# Fitting a minibinder to a DUF3846 protein

A phenylalanine closes the target's chain, its aromatic ring sitting just past the end of a strand. The target is a DUF3846 domain-containing protein from Eubacteriales, possibly a single domain of it, and our binder is a 93-residue minibinder. All structures and outcomes here come from a structural model, so they are plausible predictions that no measurement has verified.

Target sequence: MTRCILIEPHKDAQIIFLEDTTYKTILSIIKGMIGRTPVAGMPNFYILADDEFLYKEGLEFNRRLDNYLFYGTLLVVNEDPDDPEAEGYISLTDEQVEWTMQNLGKAPDPSETPTEQEKMDYLKGAVSFYSF

Starting binder: GKITMITVRIQGKEPIEREDVRAVLDKAEEYVGDEVDLDELAEQLEKALEEAPDPSKRFRFIKRKVSNPDSVRRFKHRKGDSEIELSVYKDDN

Predicted starting complex, target first:
């Protein structure tokens, strides 16, 4: 059992326990291409999200953090620092849970939802596409 | 499996330079093998970094459009409080 935090749009963050954190298990939660975002000052701490929110209709705004906008379901996870090549994640520490609840715990007020212009400006600055 | 997409994420205030790009790509070299011309990828990424002043940057290199790839492997390199992370997505055959 691995302690993670699930954050769904319009809902407060929830501590959950996963039997495993394999790619397929996380894919069943995120339901999209799993990207991860680090948090400054929080080593091995990542916010997982559907990295294709630009392409998909129906992904609702979820949280703001620093200069990031997050859409769709989020999963907060801890990477094993002693095995950086390990597949999957380990349980969140109590410090990581506390930080998450303080910074991402409460569902935002509807007034915090980005406008379409804010979303477009964010995407222009944050994402570039190439073929190879 | 076959590589479908590579993403690169850069975060932090300290500039990521050519040597940092090469460092993270070197970590991925054995995993990607001959499927990816890493020198070409490095040149594309280095050029993109020069053209994109935004401190939070995400780059996608798409080889094939595939919904829900079967796996991802990640490689990271830190420079001070900055980090560059490469994620390699594959399908099973």
């Amino acid at each position: 059992m691995t302690r993670c935090i699930l954050i769904e749009p319009h809902k407060d963050a929830q501590i959950i326990f996963l039997e495993d954190t394999t790619y397929k298990t996380i894919l069943s939660i995120i339901k999209g291409m799993i990207g991860r975002t680090p948090v400054a000052g929080m080593p091995n701490f990542y916010i997982l999200a559907d990295d294709e929110f630009l392409y998909k209709e129906g992904l609702e705004f979820n949280r703001r953090l620093d200069n990031y906008l997050f859409y769709g379901t989020l999963l907060v996870v801890n990477e094993d620092p002693d095995d950086p090549e390990a597949e999957g994640y380990i349980s969140l520490t109590d410090e990581q849970v506390e930080w998450t609840m303080q910074n991402l715990g409460k569902a935002p007020d509807p007034s915090e939802t980005p406008t379409e212009q804010e979303k477009m400006d964010y995407l222009k600055g944050a994402v570039s596409f190439y073929s190879f | 499996g076959k590589i479908t997409m590579i993403t690169v994420r850069i975060q932090g205030k300290e500039p990521i330079e050519r040597e940092d790009v090469r460092a993270v790509l070197d970590k991925a070299e054995e995993y990607v093998g001959d499927e990816v011309d890493l020198d070409e990828l490095a040149e594309q990424l280095e050029k993109a970094l020069e053209e994109a002043p935004d401190p939070s940057k995400r780059f996608r290199f798409i080889k094939r459009k595939v919904s829900n790839p079967d796996s991802v492997r990640r490689f990271k390199h830190r420079k001070g409080d900055s980090e560059i992370e490469l994620s390699v997505y594959k399908d099973d055959n």

That phenylalanine is target F132. The binder's second strand pairs with the stretch leading up to it, while its other strands meet the target around M33 and R36. Each variant makes substitutions in the running best, initially the starting binder.

## 1. D54->S/D70->Y

Binder D54, in a loop, grazes target G125, and binder D70, on the third strand, grazes target Y23. Does this variant improve on the running best?

Result: No, predicted binding declines sharply. No reliable pose emerges. Such faint original contacts cannot explain the loss, and neither substitution can be singled out.

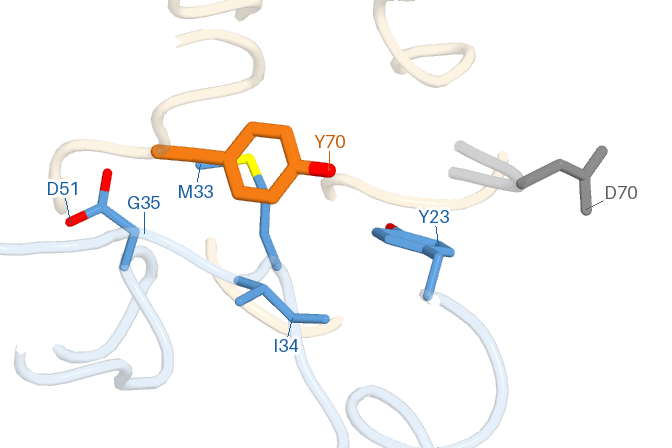
D70->Y laid onto the earlier pose near target Y23, M33 and I34, with the old side chain gray, the new one orange and target residues blue. These views use one predicted model apiece and draw its polar contacts as dashes; the text follows the consensus of the predictions, so the two can differ.

## 2. I6->V/D54->A

Binder I6, on the first strand, rests against target F132, while binder D54 brushes target G125. Is this pair favourable or unfavourable for binding?

Result: Neither; the prediction looks neutral, and the running best stays. The shorter valine loses steady contact, and the alanine still brushes target G125. Apparently the aspartate is dispensable, which casts suspicion on the tyrosine in variant 1, although serine and alanine need not behave alike.

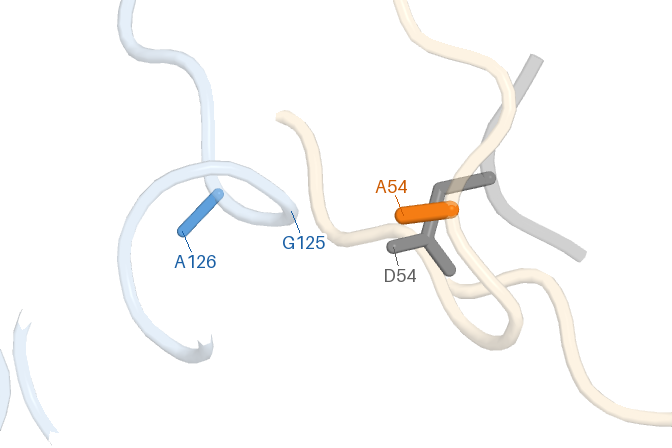
D54->A beside target G125 and A126.

## 3. S71->N/K76->R

On the third strand, binder S71 skims target Y23. Binder K76 hydrogen-bonds to target Y46 and forms a salt bridge with target E79, close to the positive target R36. Is this variant a weaker or stronger partner?

Result: Much weaker, the model suggests, with no dependable pose. Arginine keeps the charge, but its broader tip may fit poorly here. The asparagine could also be responsible.

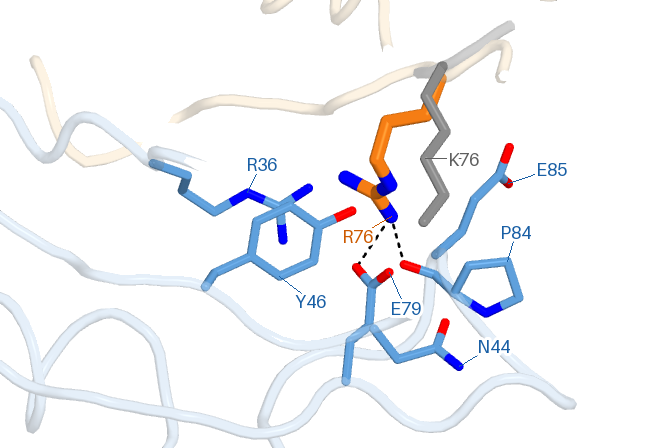
K76->R among target R36, Y46 and E79.

## 4. K76->E/Y89->A

Binder K76 links target Y46 and E79. Binder Y89, on the fourth strand, lies against target M33 and hydrogen-bonds to the backbone of target I34. Would replacing both hurt binding?

Result: Yes, it is predicted to hurt badly, and no convincing pose remains. Glutamate would face the like-charged target E79, and alanine offers neither ring nor hydroxyl. Both replacements of binder K76 hint that lysine suits this spot, though neither comes alone.

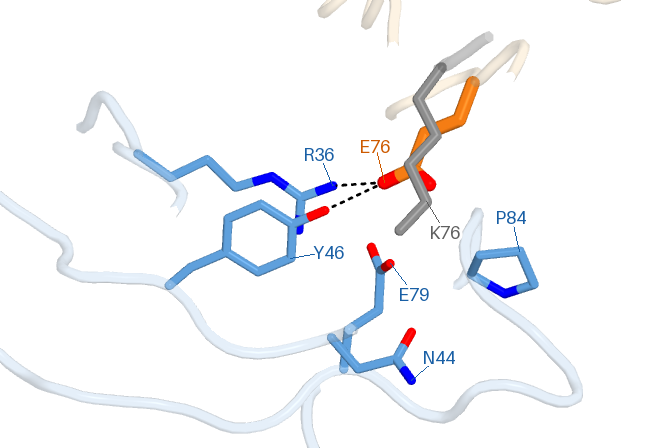
K76->E near target R36, Y46 and E79.

## 5. R74->Q/Y89->E

Binder R74 and Y89 both hydrogen-bond to the backbone of target I34. The arginine also leans on target R36, despite their like charges, and the tyrosine on target M33. What happens to affinity?

Result: Predicted affinity falls. The pose shifts, and glutamine keeps its hydrogen bond while glutamate finds no steady partner. Any relief of charge repulsion is perhaps outweighed by lost packing.

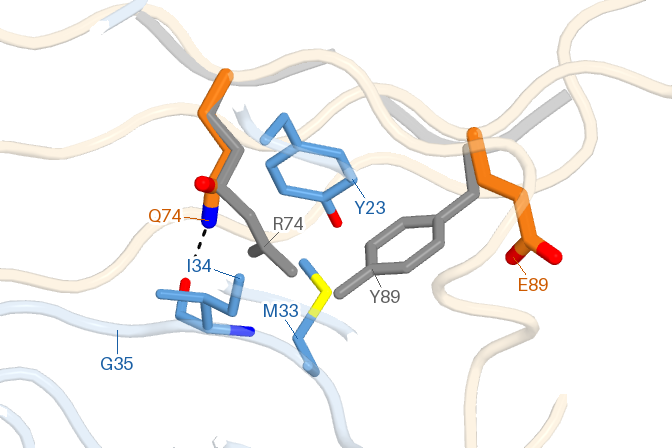
R74->Q/Y89->E near target M33 and I34, with the old binder laid onto the new pose.

## 6. M5->A/K63->E

Binder M5 packs against target M33, and binder K63, on the second strand, against target F132. Does this variant bind better than the running best?

Result: No, modelled binding is on a par, so the pair is not kept. In a shifted pose, both new residues touch the target only lightly. A new salt bridge between binder D70 and target K24 may offset the lost packing.

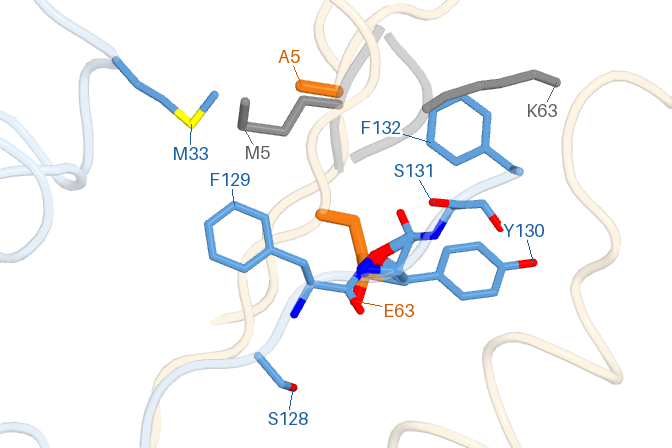
M5->A/K63->E near target M33, S131 and F132, with the old binder laid onto the new pose.

## 7. K57->R/Y89->L

Binder K57, in a loop, just reaches target A126, while binder Y89 engages target M33 and I34. Is this pair favourable or unfavourable?

Result: Unfavourable, by prediction. Arginine gains hydrogen bonds to target S128 and the G125 backbone, but leucine makes no lasting contact, and binder R74 lets go of target I34. Losing the tyrosine plausibly costs more than the arginine adds.

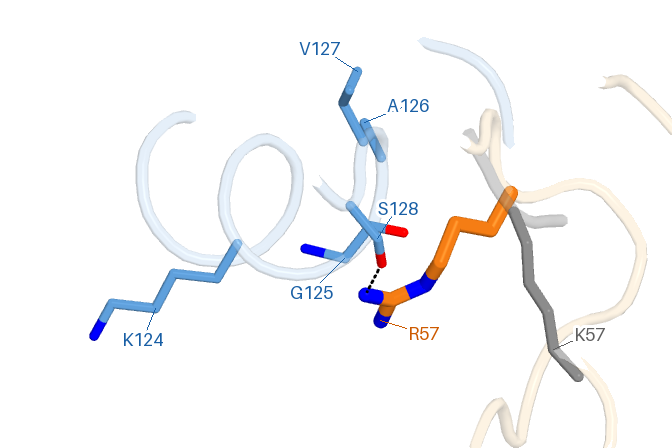
K57->R beside target G125, A126 and S128.

## 8. A52->Y/K63->E

Binder A52, in a loop, has no steady target contact, and binder K63 rests on target F132. Does this variant make a weaker or stronger partner?

Result: Far stronger, the model indicates, and it becomes the running best. Tyrosine packs against target V127 and F129, and glutamate against target S131. The pose shifts and the strand pairing slides by one residue, so binder R60 now pairs with target V127 and F129 instead of S128 and Y130.

The ring probably helps by covering hydrophobic surface that alanine cannot reach. K63->E brought no net gain in variant 6, which points toward the tyrosine, but the two may cooperate.

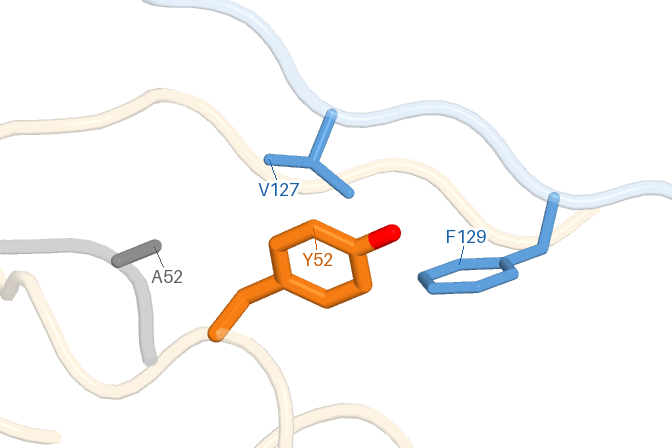
A52->Y with target V127 and F129.

## 9. I62->V/R64->N

Binder I62 packs against target M33 and Y130, and binder R64 forms a salt bridge with target E52. Both bond through their backbones to the target's last strand. Would shortening them hurt?

Result: Yes, a large loss is predicted. Valine makes only a backbone bond, now to target Y130, and asparagine has no stable contact. This end of the pairing seems to need hydrophobic bulk, positive charge or both.

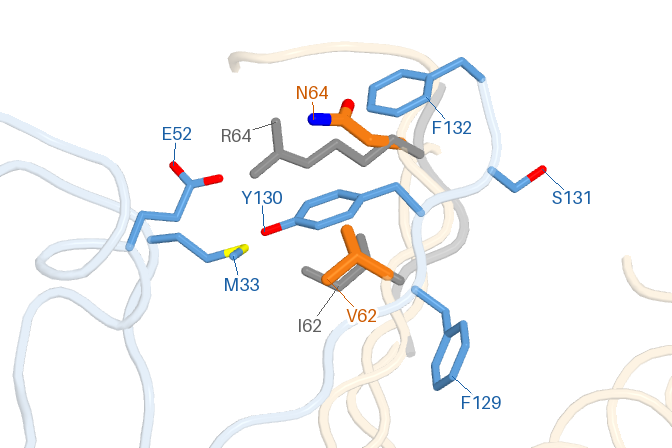
I62->V/R64->N near target M33, E52, Y130 and S131.

## 10. R9->S/R73->E

Binder R9 lies against target G35 and forms a salt bridge with target D51. Binder R73 forms another with target E85. How does affinity respond?

Result: Computed affinity falls steeply. The pose moves, leaving serine grazing target R36 and glutamate grazing target E85. The likely cause is that both salt bridges go, one replaced by facing negative charges.

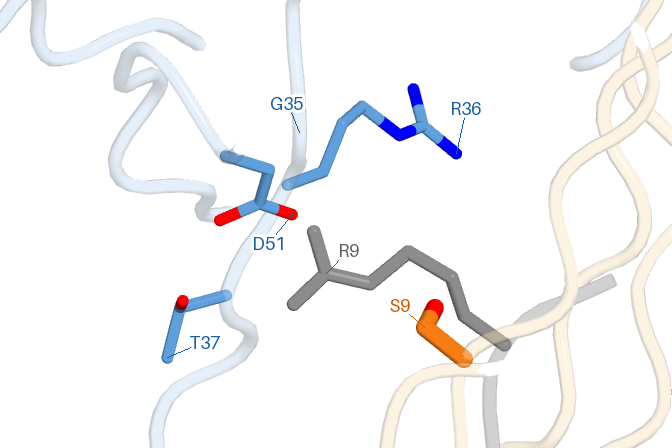
R9->S near target G35, R36 and D51.

## 11. K57->I/E63->F

In the running best, binder K57 packs against target G125 and V127, and binder E63 against target S131. Does this variant improve binding?

Result: No, expected binding declines greatly, and the model cannot settle on a pose. Both substitutions trade flexible, charged side chains for hydrophobic ones, which may suit these positions poorly, but there are no contacts to confirm it.

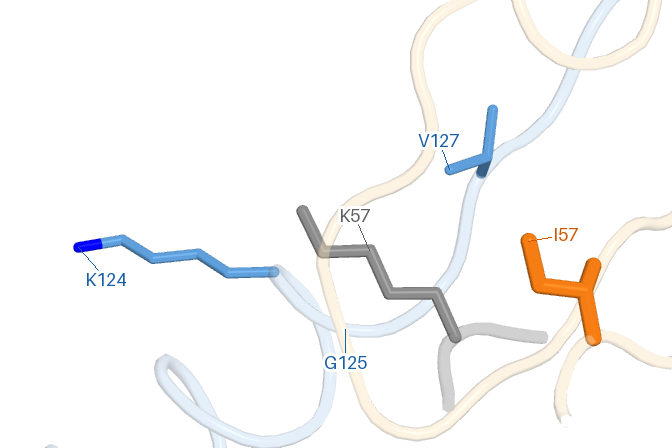
K57->I laid onto the earlier pose beside target K124, G125 and V127.

## 12. R60->K/D70->P

Binder R60 forms a salt bridge with target D51, hydrogen-bonds to target S128 and pairs with the target strand. Binder D70 forms a salt bridge with target K24. Are these substitutions favourable or unfavourable?

Result: Unfavourable in the model. Lysine holds target D51 but loses target S128 and the backbone bond to target F129. Proline merely brushes target Y23. Arginine's branched tip probably serves more partners than lysine can, though the lost bridge to target K24 may matter too.

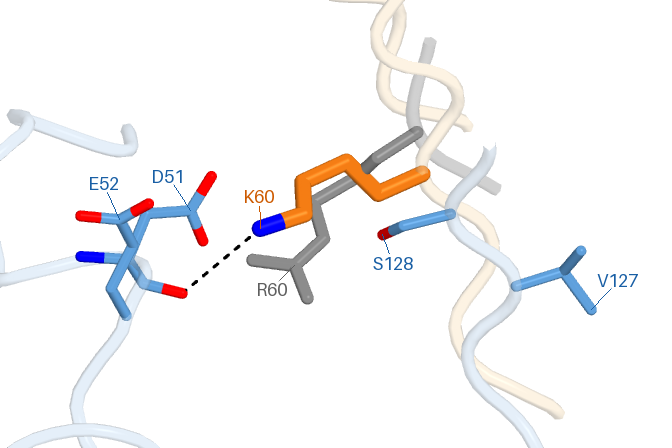
R60->K among target D51, V127 and S128.

## 13. V72->Y/R73->E

Binder V72 packs against target Y23 and E87, with a backbone hydrogen bond to the latter. Binder R73 bridges to target E85. Is this variant a weaker or stronger partner?

Result: Much weaker, it appears from the prediction. Both residues keep their packing partners, but the hydrogen bond and salt bridge vanish, as does binder R74's backbone bond to target E85. R73->E also accompanied the large loss in variant 10, so charge repulsion is a reasonable suspect.

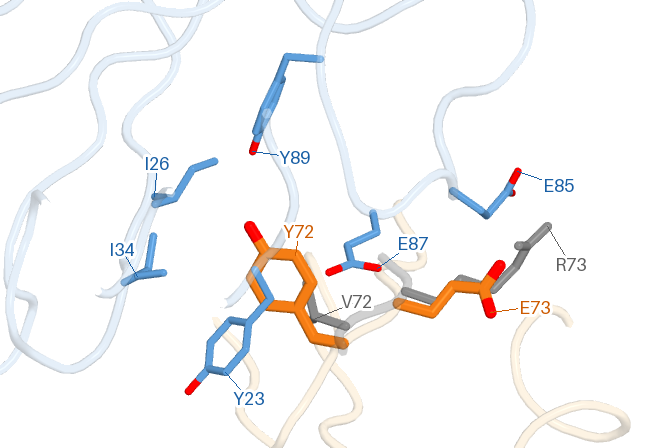
V72->Y/R73->E near target Y23, E85 and E87.

## 14. K57->Q/D81->Y

Binder K57 rests on target G125 and V127, and binder D81, in another loop, skims target A40. Would this pair hurt the binder's grip?

Result: Yes, the predicted harm is large. Glutamine hardly reaches target G125, tyrosine finds no steady partner, and the shifted pose separates binder A48 and Y52 from target F129. Lysine may help seat its loop, although all its replacements have had companions.

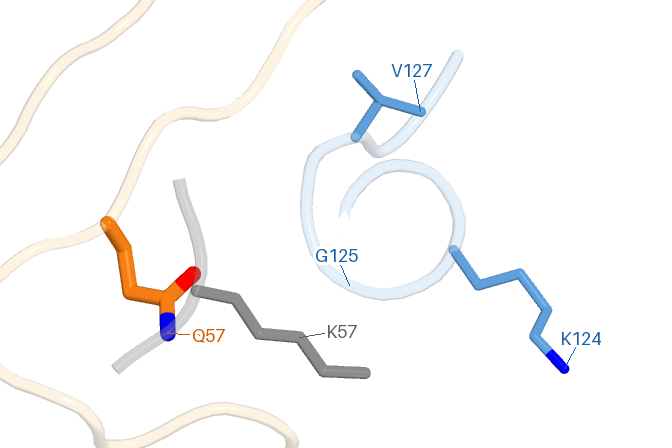
K57->Q beside target K124, G125 and V127.

## 15. Q11->N/Y89->W

Binder Q11 hydrogen-bonds to the backbone of target R36, and binder Y89 now packs against target Y23. What becomes of affinity?

Result: Modelled affinity falls. Asparagine turns to target P38 and Y68, and tryptophan spreads over target Y23, M33 and I34. Yet the pose shifts and binder Y52 leaves target F129, so the local gains may come at the expense of a better fit elsewhere.

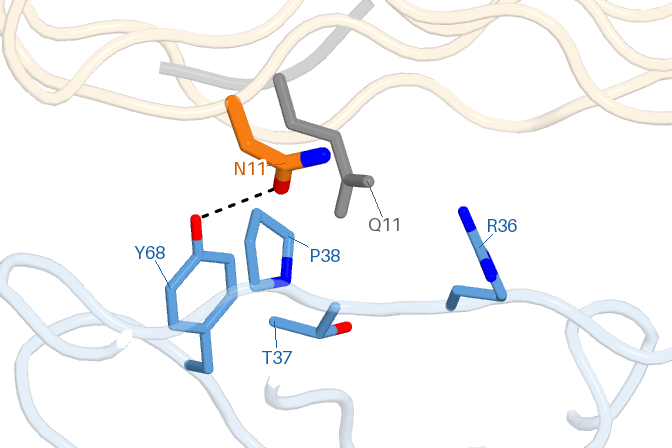
Q11->N near target R36, P38 and Y68.

## 16. A48->V/D81->W

Binder A48, on the second helix, sits against target F129, while binder D81 grazes target A40. Does this variant improve on the running best?

Result: No, predicted binding declines heavily. Valine still touches target F129, tryptophan makes no steady contact, and binder Y52 again loses target F129 as the pose moves. Valine may crowd that patch, or an aromatic at binder position 81 may be unsuitable, as variant 14 also suggests.

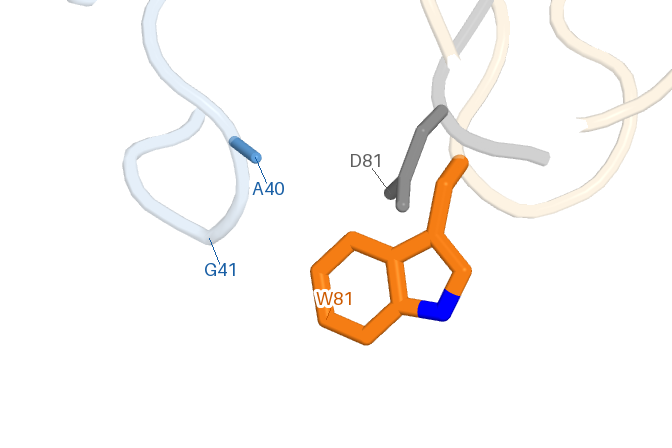
D81->W near target A40 and G41.

## 17. F59->I/F61->Y

On the second strand, binder F59 packs against target V127 and F129, and binder F61 against target F129 and S131. Is this pair favourable or unfavourable?

Result: Favourable, the model predicts, and it becomes the running best. Isoleucine keeps only target F129, and tyrosine touches its partners lightly. Elsewhere, binder Q11, R58 and D81 gain packing against target P38, G125 and A40, respectively. Perhaps the strand-friendly isoleucine lets the binder settle better, but the contacts neither fully explain the gain nor assign it to one substitution.

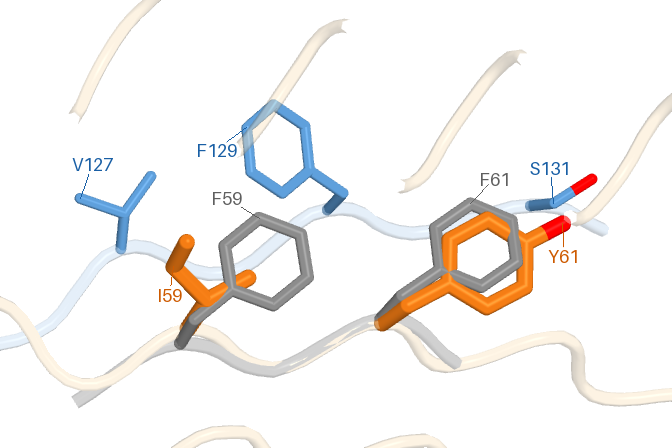
F59->I/F61->Y beside target V127, F129 and S131.

## What this target wants

The overall best is variant 17, carrying A52->Y/F59->I/F61->Y/K63->E. It is predicted to bind far better than the starting binder, with a confidently modelled interface.

Final binder: GKITMITVRIQGKEPIEREDVRAVLDKAEEYVGDEVDLDELAEQLEKALEEYPDPSKRIRYIERKVSNPDSVRRFKHRKGDSEIELSVYKDDN

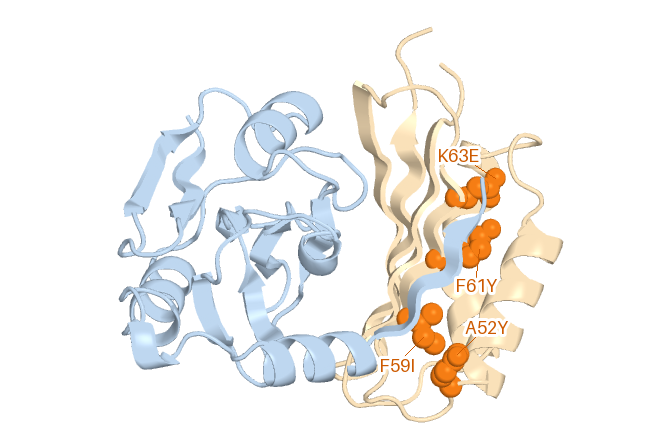
The final complex, with the target pale blue, the binder pale orange and side chains that differ from the start as orange spheres.

The predictions favor backbone pairing of binder R58, R60, I62 and R64 with the target stretch from G125 to S131. Around target F129, they favor a small residue at binder position 48, an aromatic at 52 and isoleucine at 59, alongside tyrosine at 61. Binder I62 supplies hydrophobic packing against target M33 and Y130, and binder V72 and Y89 against target Y23.

They also favor matched charges: binder R9 and R60 with target D51, binder R64 with target E52, binder R73 with target E85, binder K76 with target E79, and binder D70 with target K24.

Since substitutions come in pairs, the warnings are tentative. The predictions argue against reversing the charge at binder position 73 or 76, shortening 62 and 64, placing aromatics at 81, and replacing binder K57 or Y89. They also discourage buying extra local contacts at the cost of the strand pairing or the packing around target F129.